The target is a bacterial DUF3291 domain-containing protein, with the sequence: MTDYHLAELNIARFRLPMADPVNADFVNALDRVNALADGSEGFVWRLTGDAGNAMDIHAFADPNVAINMSVWRDIDALAAYTYRNPEHLAIMRRRKEWFEKMELSVVLWWVPAGHIPTVAEAIDRLERLRRTGPHAEAFTFSRPFPAPGQEAPEPVLDSCA

The starting binder is a nanobody, numbered sequentially along its chain: QVQLVESGGSLVQPGGSLRLSCAASGRTIRGYIVGWFRQAPGKEREFVAAIIVSIGLENYADSAKGRFTLSRDNTKNTVYLQMNSLKPDDTAVYYCAADSPDAGPLGLEEYEYWGQGTQVTVSS

Predicted starting complex, target first:
């Protein structure tokens, strides 16, 4: 158990309002995809609204911008869910049907274990990422940073293929 | 921006081994997820294996698990696919592909950058 957990915020902009029939397959999959996250190794918490998902949380002036946030034990746990869960992958394969392409729409940051990030905190981290690029307080999968007080060792030759 | 060149494809006997290389240029592979895909004649392209280079997380298709192993050499800007215990069903053109891991998971056909492919033939 670490002293820190990994928070993740992603945002996405619907091409048409969420209630539009074109989005039905995405909307109908939310409970199943969220349940898979809930049951994943290293899952800690996710942002929910009244319906048990985050779709009714309006953090931006554009009503078509959806927000999703979660907390995981570490980056390996989050990445395993994101990239190894076939049902999650099946939905993400179809993102272009529902969502516009966005730049810098995902941010990662460390929180003390037991801390539940707020939407305001998460938006601040996204803004930091957009302003300065990846750094120790706001980063990405392509440029990760270790938890505070832990150096992320590079894999050593004799343990890597 | 990043260019990918596969190499190492050849004719091998069943049970044999082969190492494919995906050499990248233009950008370091550290910022990418790098995947291997394959396509046999008359079939759709299918996922084989991928690695998020920055964190070393590997994912394998069921057909590859236990037989194929990814590795990387950041100093050569190259990802390798070691293929052991090859079967006739592994015959295909193998493609290397790369994309950013920052836009979430990728399905087949969604990687931004692709190599030209290298032919692997396992004699029946």
């Amino acid at each position: 158990m670490t002293d820190y957990h990994l928070a993740e915020l992603n945002i996405a902009r619907f091409r048409l309002p969420m209630a539009d029939p074109v989005n039905a397959d995405f909307v109908n999959a939310l409970d199943r995809v969220n349940a898979l996250a809930d049951g994943s190794e290293g899952f800690v918490w996710r942002l929910t609204g009244d319906a048990g998902n985050a779709m009714d949380i309006h953090a931006f002036a554009d009503p078509n911008v959806a927000i999703n946030m979660s907390v995981w034990r570490d980056i390996d746990a989050l990445a395993a869910y994101t990239y190894r869960n076939p049902e999650h992958l099946a939905i993400m394969r179809r993102r272009k049907e529902w969502f516009e392409k966005m730049e810098l729409s995902v941010v990662l940051w460390w929180v003390p274990a037991g801390h539940i990030p707020t939407v305001a905190e998460a938006i601040d981290r996204l803004e930091r990422l957009r302003r300065t690029g990846p750094h120790a307080e706001a980063f990405t999968f392509s440029r990760p940073f270790p938890a505070p007080g832990q150096e992320a060792p590079e894999p050593v030759l004799d343990s890597c293929a | 921006q990043v260019q990918l060149v596969e190499s190492g494809g050849s004719l091998v006997q069943p049970g044999g081994s082969l190492r494919l290389s995906c050499a990248a240029s233009g950008r370091t592979i550290r910022g990418y997820i790098v995947g291997w895909f394959r396509q046999a004649p008359g079939k759709e392209r299918e996922f084989v294996a991928a690695i998020i280079v920055s964190i070393g997380l590997e994912n394998y298709a069921d057909s590859a698990k236990g037989r194929f192993t990814l590795s990387r050499d950041n100093t050569k800007n190259t990802v390798y696919l070691q293929m052991n215990s090859l079967k006739p069903d592994d015959t295909a053109v193998y493609y290397c592909a790369a994309d950013s891991p920052d836009a979430g998971p990728l399905g087949l056909e969604e990687y931004e950058y692709w190599g030209q492919g290298t032919q692997v033939t396992v004699s029946s």

All structures and binding effects described here are computed predictions, not experimental measurements.

The complex formed with the binder bearing Arg30Lys, Ser54Asp and Leu106Phe is predicted to be far looser than with the starting design, which remains the parent. In the parent, Ser54 in CDR2 hydrogen-bonds to the backbone of target Phe141 and rests against target Ser142 and Pro144, whereas binder Arg30 and Leu106 only graze the target. The variant cannot be placed reliably. A charge at the closely fitted position 54 is a plausible cause, but the three effects cannot be separated.

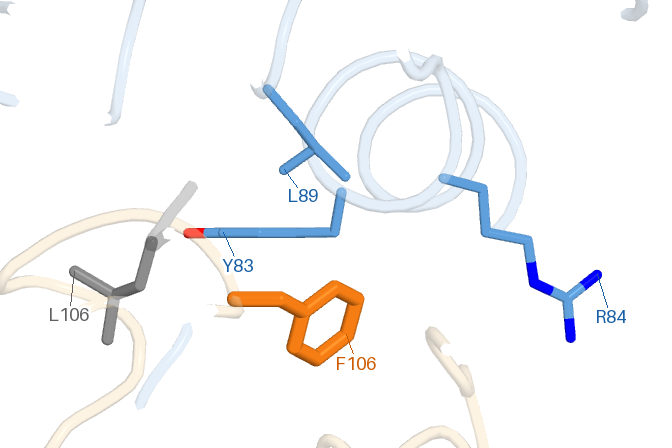
Binder Leu106Phe with target Tyr83, Arg84 and Leu89, showing the old side chain in gray, the new one in orange and target residues in blue. In every panel, a dashed line is a polar contact in that particular model; the description keeps to bonds found in a majority of the models.

Carrying Arg30Ser, the binder is predicted to bind much like the parent, which is retained. Both side chains at this CDR1 position make only marginal contact with target Ser142, suggesting that the arginine contributes little. A new contact between binder Leu106 and target Arg95 brings no evident benefit.

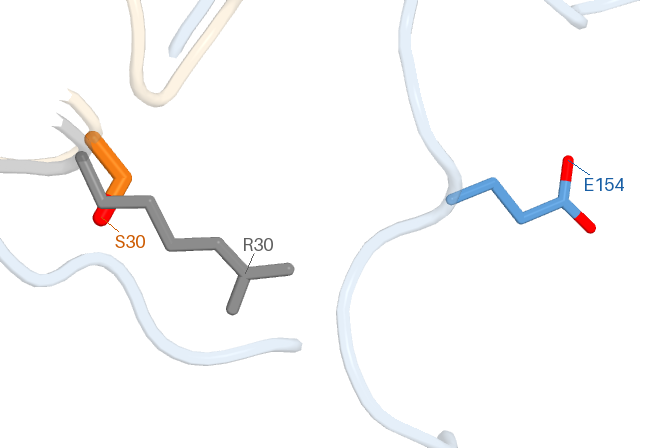
Binder Arg30Ser with target Glu154.

For the variant combining Ile55Val, Pro101Asp and Leu108Tyr, we expect binding to be far weaker than the parent's, and none is kept. In the parent, Ile55 lies against target Ile75 and Pro144, and Leu108 brushes target Arg93. Binder Pro101, in CDR3, sits on target Phe141 and Ser142, with a backbone hydrogen bond to target Tyr83. No dependable binding mode emerges for the variant. A carboxylate may be poorly tolerated beside those aromatic rings, although the other substitutions could also contribute.

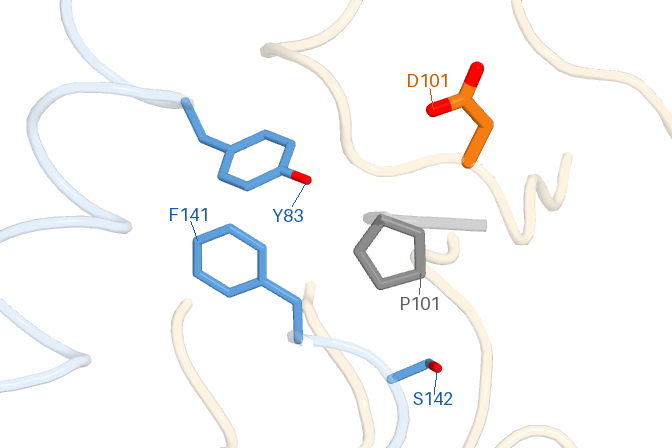
Binder Pro101Asp, with the variant overlaid on the parent's pose, beside target Tyr83, Phe141 and Ser142.

The computed verdict on Pro101Phe is greatly reduced binding, so the parent stands. Again the binder has no reliable placement, this time after a single substitution. A hydrophobic side chain is apparently not enough here: the site at target Phe141 and Ser142 may need proline's compact ring, or the loop may need its restricted backbone.

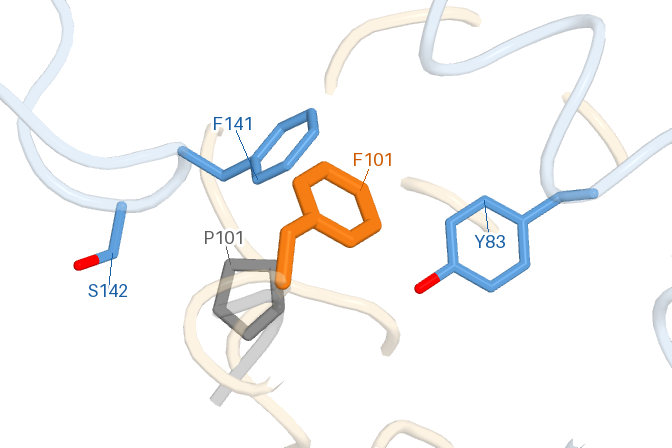
Binder Pro101Phe with target Tyr83, Phe141 and Ser142.

Glu110Asp is evaluated for its effect on binding, and the prediction is neutral. The CDR3 glutamate lies against target Arg93, while the shorter aspartate forms a salt bridge with target Lys96. One contact seems to be exchanged for another of similar value, and the parent is unchanged.

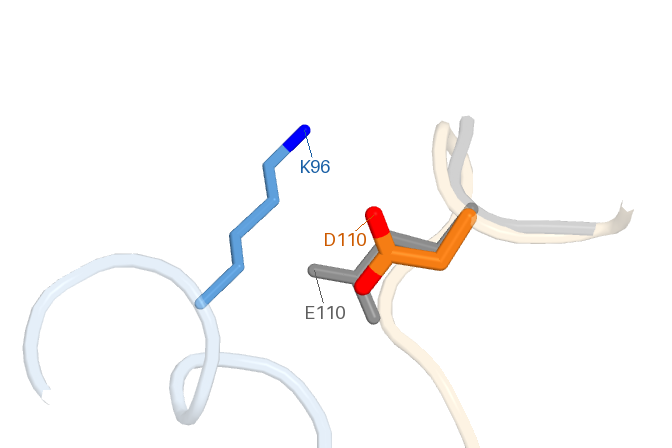
Binder Glu110Asp with target Lys96, the parent overlaid on the variant's pose.

For the Ala103Asn variant, the modelled interface binds better. The CDR3 alanine scarcely reaches target Arg95. Asparagine contacts target Glu103 and hydrogen-bonds to the backbone of target Leu104, while its own backbone bonds to target Ser105. Binder Asp102 and Gly104 also gain backbone hydrogen bonds to that serine. The amide appears to fasten CDR3 along this target loop, outweighing the lost bond between binder Pro101 and target Tyr83. This variant becomes the parent.

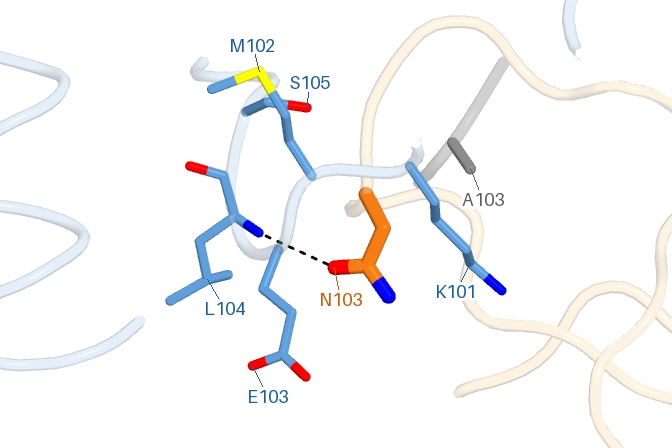
Binder Ala103Asn with target Lys101, Met102, Glu103, Leu104 and Ser105.

The complex with the binder bearing Leu106Val is predicted to be tighter than with the parent, and the substitution is carried forward. Leucine at this CDR3 position leans on target Tyr83, which valine hardly reaches, but binder Pro105 gains contact with target Thr82. The smaller side chain may let the loop settle more comfortably; its own contacts do not explain the gain.

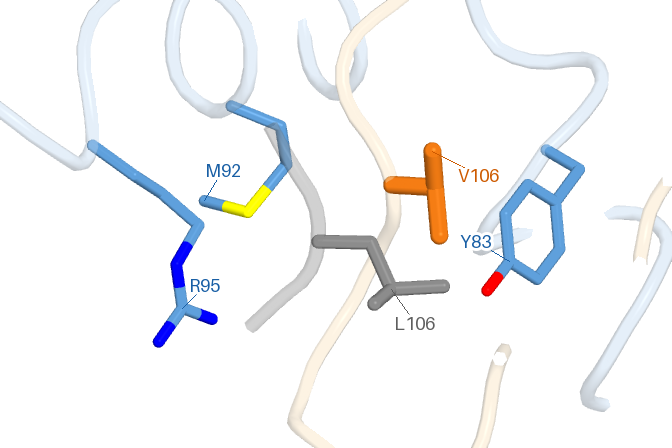
Binder Leu106Val with target Tyr83, Met92 and Arg95.

Carrying Arg30Ser in this new background, the binder is expected to bind like the parent. A glancing contact with target Leu157 disappears and one with target Ser142 persists. Position 30 again looks peripheral, and arginine stays.

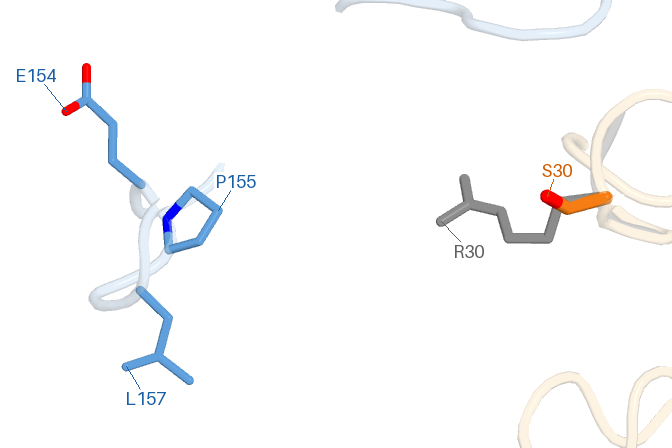
Binder Arg30Ser with target Glu154, Pro155 and Leu157.

For the variant combining Ile52Leu, Glu109Asp and Glu110Asp, we expect binding to be far stronger than the parent's. In CDR2, Leu52 keeps isoleucine's contact with target Tyr83 and adds target Phe141. In CDR3, Asp109 turns a faint contact with target Arg93 into a salt bridge. Binder position 110 leaves target Lys96 to lie against target Arg93 and Arg95, forming a salt bridge with the latter. Binder Asp99 also pairs with target Arg95, and binder Leu108 gains a backbone-to-backbone hydrogen bond with target Leu89, although binder Pro105 leaves target Thr82.

The shorter acids may draw CDR3 closer to this basic helix. No single substitution can take the credit, and Glu110Asp alone is predicted to be neutral in the starting design. All three pass into the new parent.

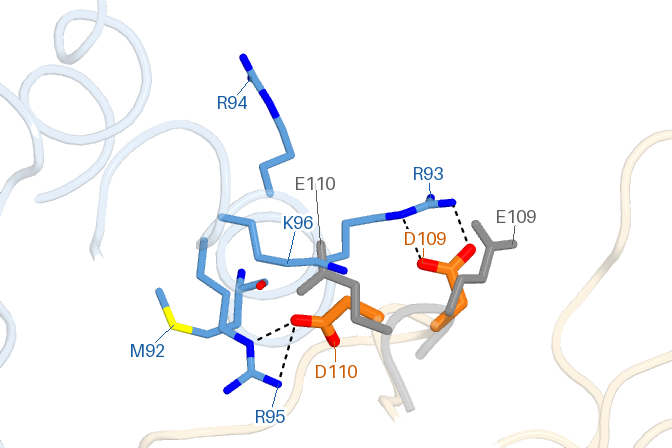
Binder Glu109Asp and Glu110Asp with target Met92, Arg93, Arg94, Arg95 and Lys96.

The computed verdict on Leu108Ala is reduced binding, and leucine is kept. Binder Leu108 rests on target Leu89 and Arg93 besides making its backbone hydrogen bond, whereas alanine holds no lasting contact. The binder shifts, gaining some contacts but losing others, including those of Ile33 with target Tyr83 and Asp99 with target Arg95. Leucine's nonpolar bulk probably helps hold the binder in register.

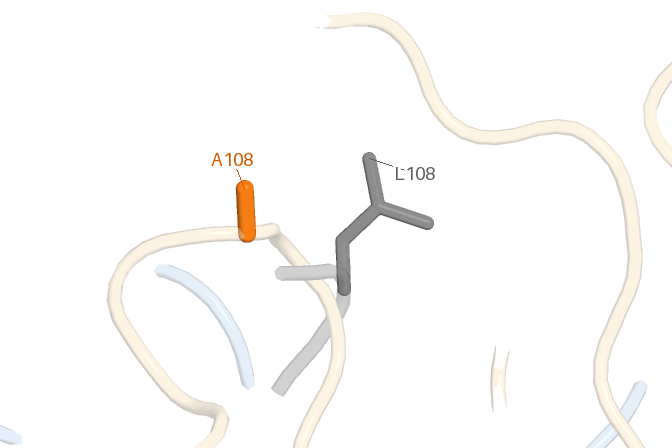
Binder Leu108Ala, the parent overlaid on the variant's pose, with no target residue near enough to draw.

When Gly31Thr is evaluated, the predicted effect on binding is neutral. Threonine in CDR1 makes fuller contact with target Ser142 than glycine does, but this added surface appears to be worth little. The parent keeps glycine.

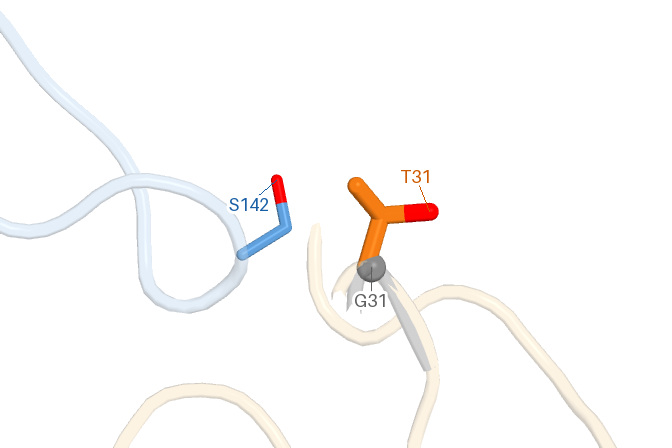
Binder Gly31Thr with target Ser142.

For the variant with Asn103Leu, Val106Leu and Asp110Glu, the modelled interface binds far worse, and the parent is retained. Binder Leu103 gives up the hydrogen bonds to target Glu103, Leu104 and Ser105, making a backbone bond to target Arg95 instead. Binder Leu106 loses valine's light contacts, and Glu110 loses the salt bridge to target Arg95, as does Asp99 in the shifted pose. Both polar attachments of CDR3 seem disrupted, though each substitution's share is unknown.

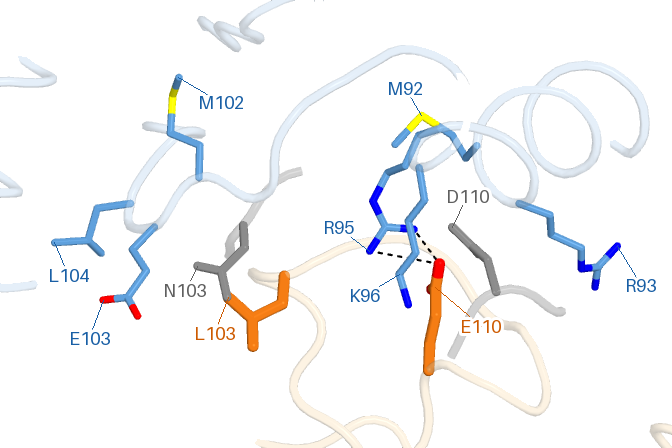
Binder Asn103Leu and Asp110Glu with target residues including Arg93, Arg95, Lys96, Glu103 and Leu104.

The complex with the binder bearing Gly107Trp is predicted to be much looser than with the parent, so glycine stays. This CDR3 glycine only skims target Leu89, Met92 and Arg93. Tryptophan presses against target Tyr83, Leu89 and Met92 and hydrogen-bonds to the tyrosine's backbone. However, binder Ser54 and Asn59 lose their packing against target Ser142 and Arg84, respectively, and binder Asp99 loses its salt bridge. Making room for the large ring probably costs more across the interface than it gains locally.

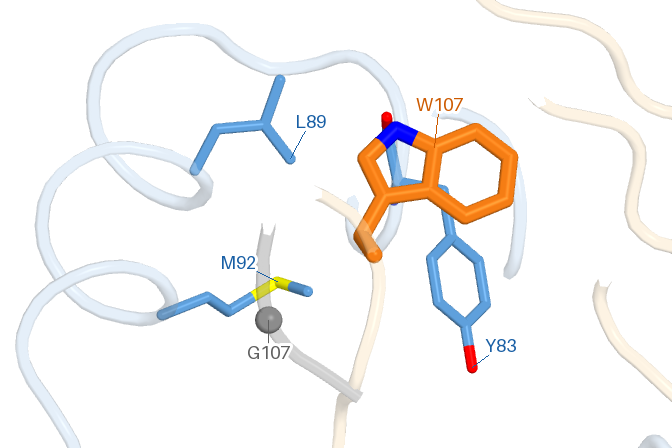
Binder Gly107Trp with target Tyr83, Leu89 and Met92, the parent overlaid on the variant's pose.

Carrying Asn103Thr, the binder is predicted to bind far worse than the parent, which is kept. Threonine touches target Lys101 but reproduces none of asparagine's hydrogen bonds. Binder Asp102 also loses its backbone bond to target Val106, and binder Asp99 its salt bridge. Polarity alone seems insufficient, perhaps because the branched threonine lacks the amide's reach and geometry.

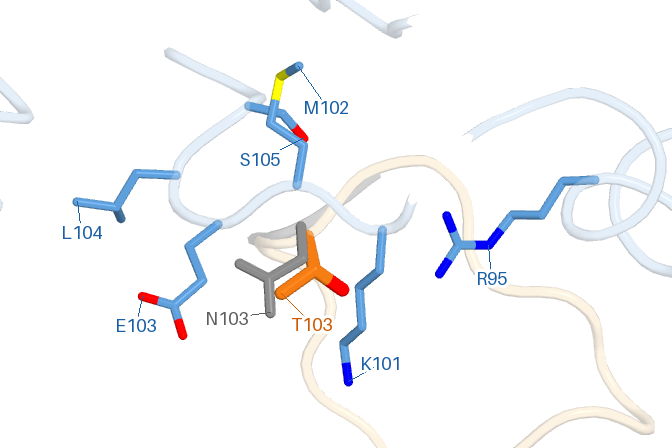
Binder Asn103Thr with target Arg95 and Lys101 through Ser105.

For the Asn103Arg variant, we expect binding to be much weaker than the parent's, and asparagine remains. Arginine preserves the backbone bond to target Ser105 and still contacts target Glu103, but loses the side-chain hydrogen bonds and brings positive charge close to target Arg95 and Lys101. Repulsion may add to the penalty, but the loss shared by leucine, threonine and arginine is the hydrogen bonding of the amide.

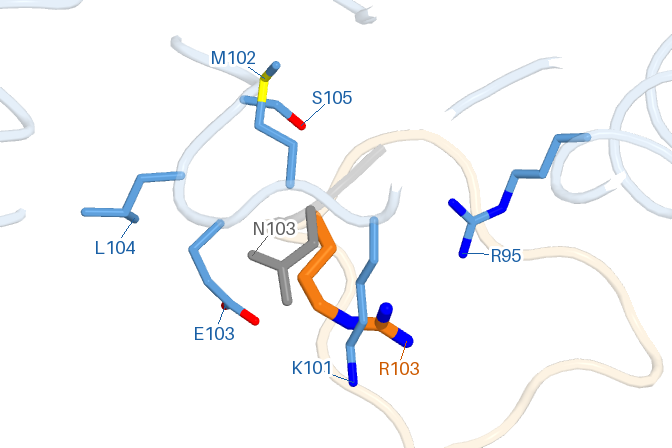
Binder Asn103Arg with target Arg95 and Lys101 through Ser105.

The computed verdict on Ile33Asp, Leu52Val and Gly107Phe together is sharply reduced binding, and none is adopted. In CDR1, Asp33 largely loses isoleucine's contact with target Tyr83, while binder Val52 still meets that ring but no longer reaches target Phe141. Binder Phe107 gains contact with target Met92 and Arg95, yet binder Ile55 loses its packing on target Ile75, and binder Asn59 its hold on target Tyr83 and Arg84. Thinner nonpolar cover of the aromatic rings and crowding at position 107 could both contribute.

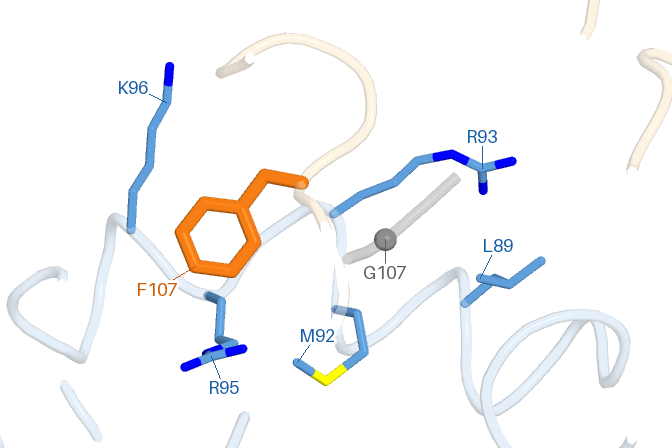
Binder Gly107Phe with target Leu89, Met92, Arg93, Arg95 and Lys96.

Asn59Ser, Gly104Met and Asp109Pro are evaluated together, and the prediction is strongly unfavorable, leaving the parent in place. In CDR2, Ser59 still contacts target Arg84 but loses the hydrogen bond to the backbone of target Tyr83. Binder Met104 simply keeps glycine's backbone bond to target Ser105. Binder Pro109 touches target Arg93 but cannot form a salt bridge, and its neighbor Leu108 loses its hold on target Leu89. Any of these losses could matter, as could proline's constraint on the loop.

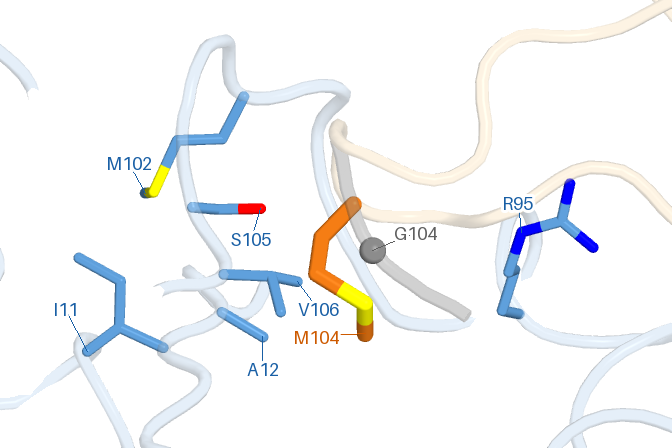
Binder Gly104Met with target Ile11, Ala12, Arg95, Met102, Ser105 and Val106.

The best design overall carries Ile52Leu, Ala103Asn, Leu106Val, Glu109Asp and Glu110Asp. Its interface is modelled with confidence, and it is predicted to bind far better than the starting design. Its sequence is: QVQLVESGGSLVQPGGSLRLSCAASGRTIRGYIVGWFRQAPGKEREFVAAILVSIGLENYADSAKGRFTLSRDNTKNTVYLQMNSLKPDDTAVYYCAADSPDNGPVGLDDYEYWGQGTQVTVSS

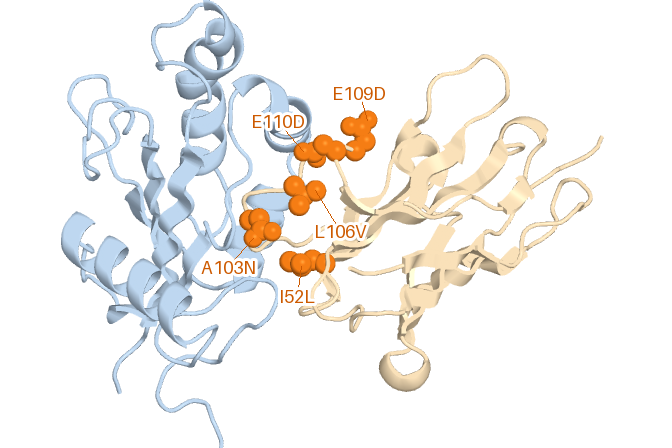
The final complex, with the target in pale blue, the binder in pale orange and side chains that differ from the start as orange spheres.

The predictions favor a binder that combines fitted nonpolar contacts, hydrogen bonds to the target's backbone and acids facing its basic helix. Binder Ile33, Leu52, Ile55 and Leu57 supply aliphatic surface for target Tyr83, Phe141, Ile75, Ala79 and Ala80, while binder Ser54 and Asn59 bond to nearby backbone. In CDR3, the favored residues are proline at 101, aspartate at 102 facing target Thr140 and Ser142, and asparagine at 103 bonding along target Glu103 to Ser105. Binder Asp99, Asp109 and Asp110 pair with target Arg93 and Arg95, binder Glu112 pairs with target Lys101, and binder Leu108 anchors against target Leu89. Some of these roles, including those of binder Leu57, Asp99, Asp102 and Glu112, rest on modelled contacts alone.

The predictions also favor keeping the middle of CDR3 compact, with valine at 106 and glycine at 107. They argue against replacing binder Pro101 or Asn103, trimming Leu108, or placing an aromatic ring at 107, where new local contacts come at the expense of established ones. The changes tried singly at binder positions 30 and 31 make little predicted difference.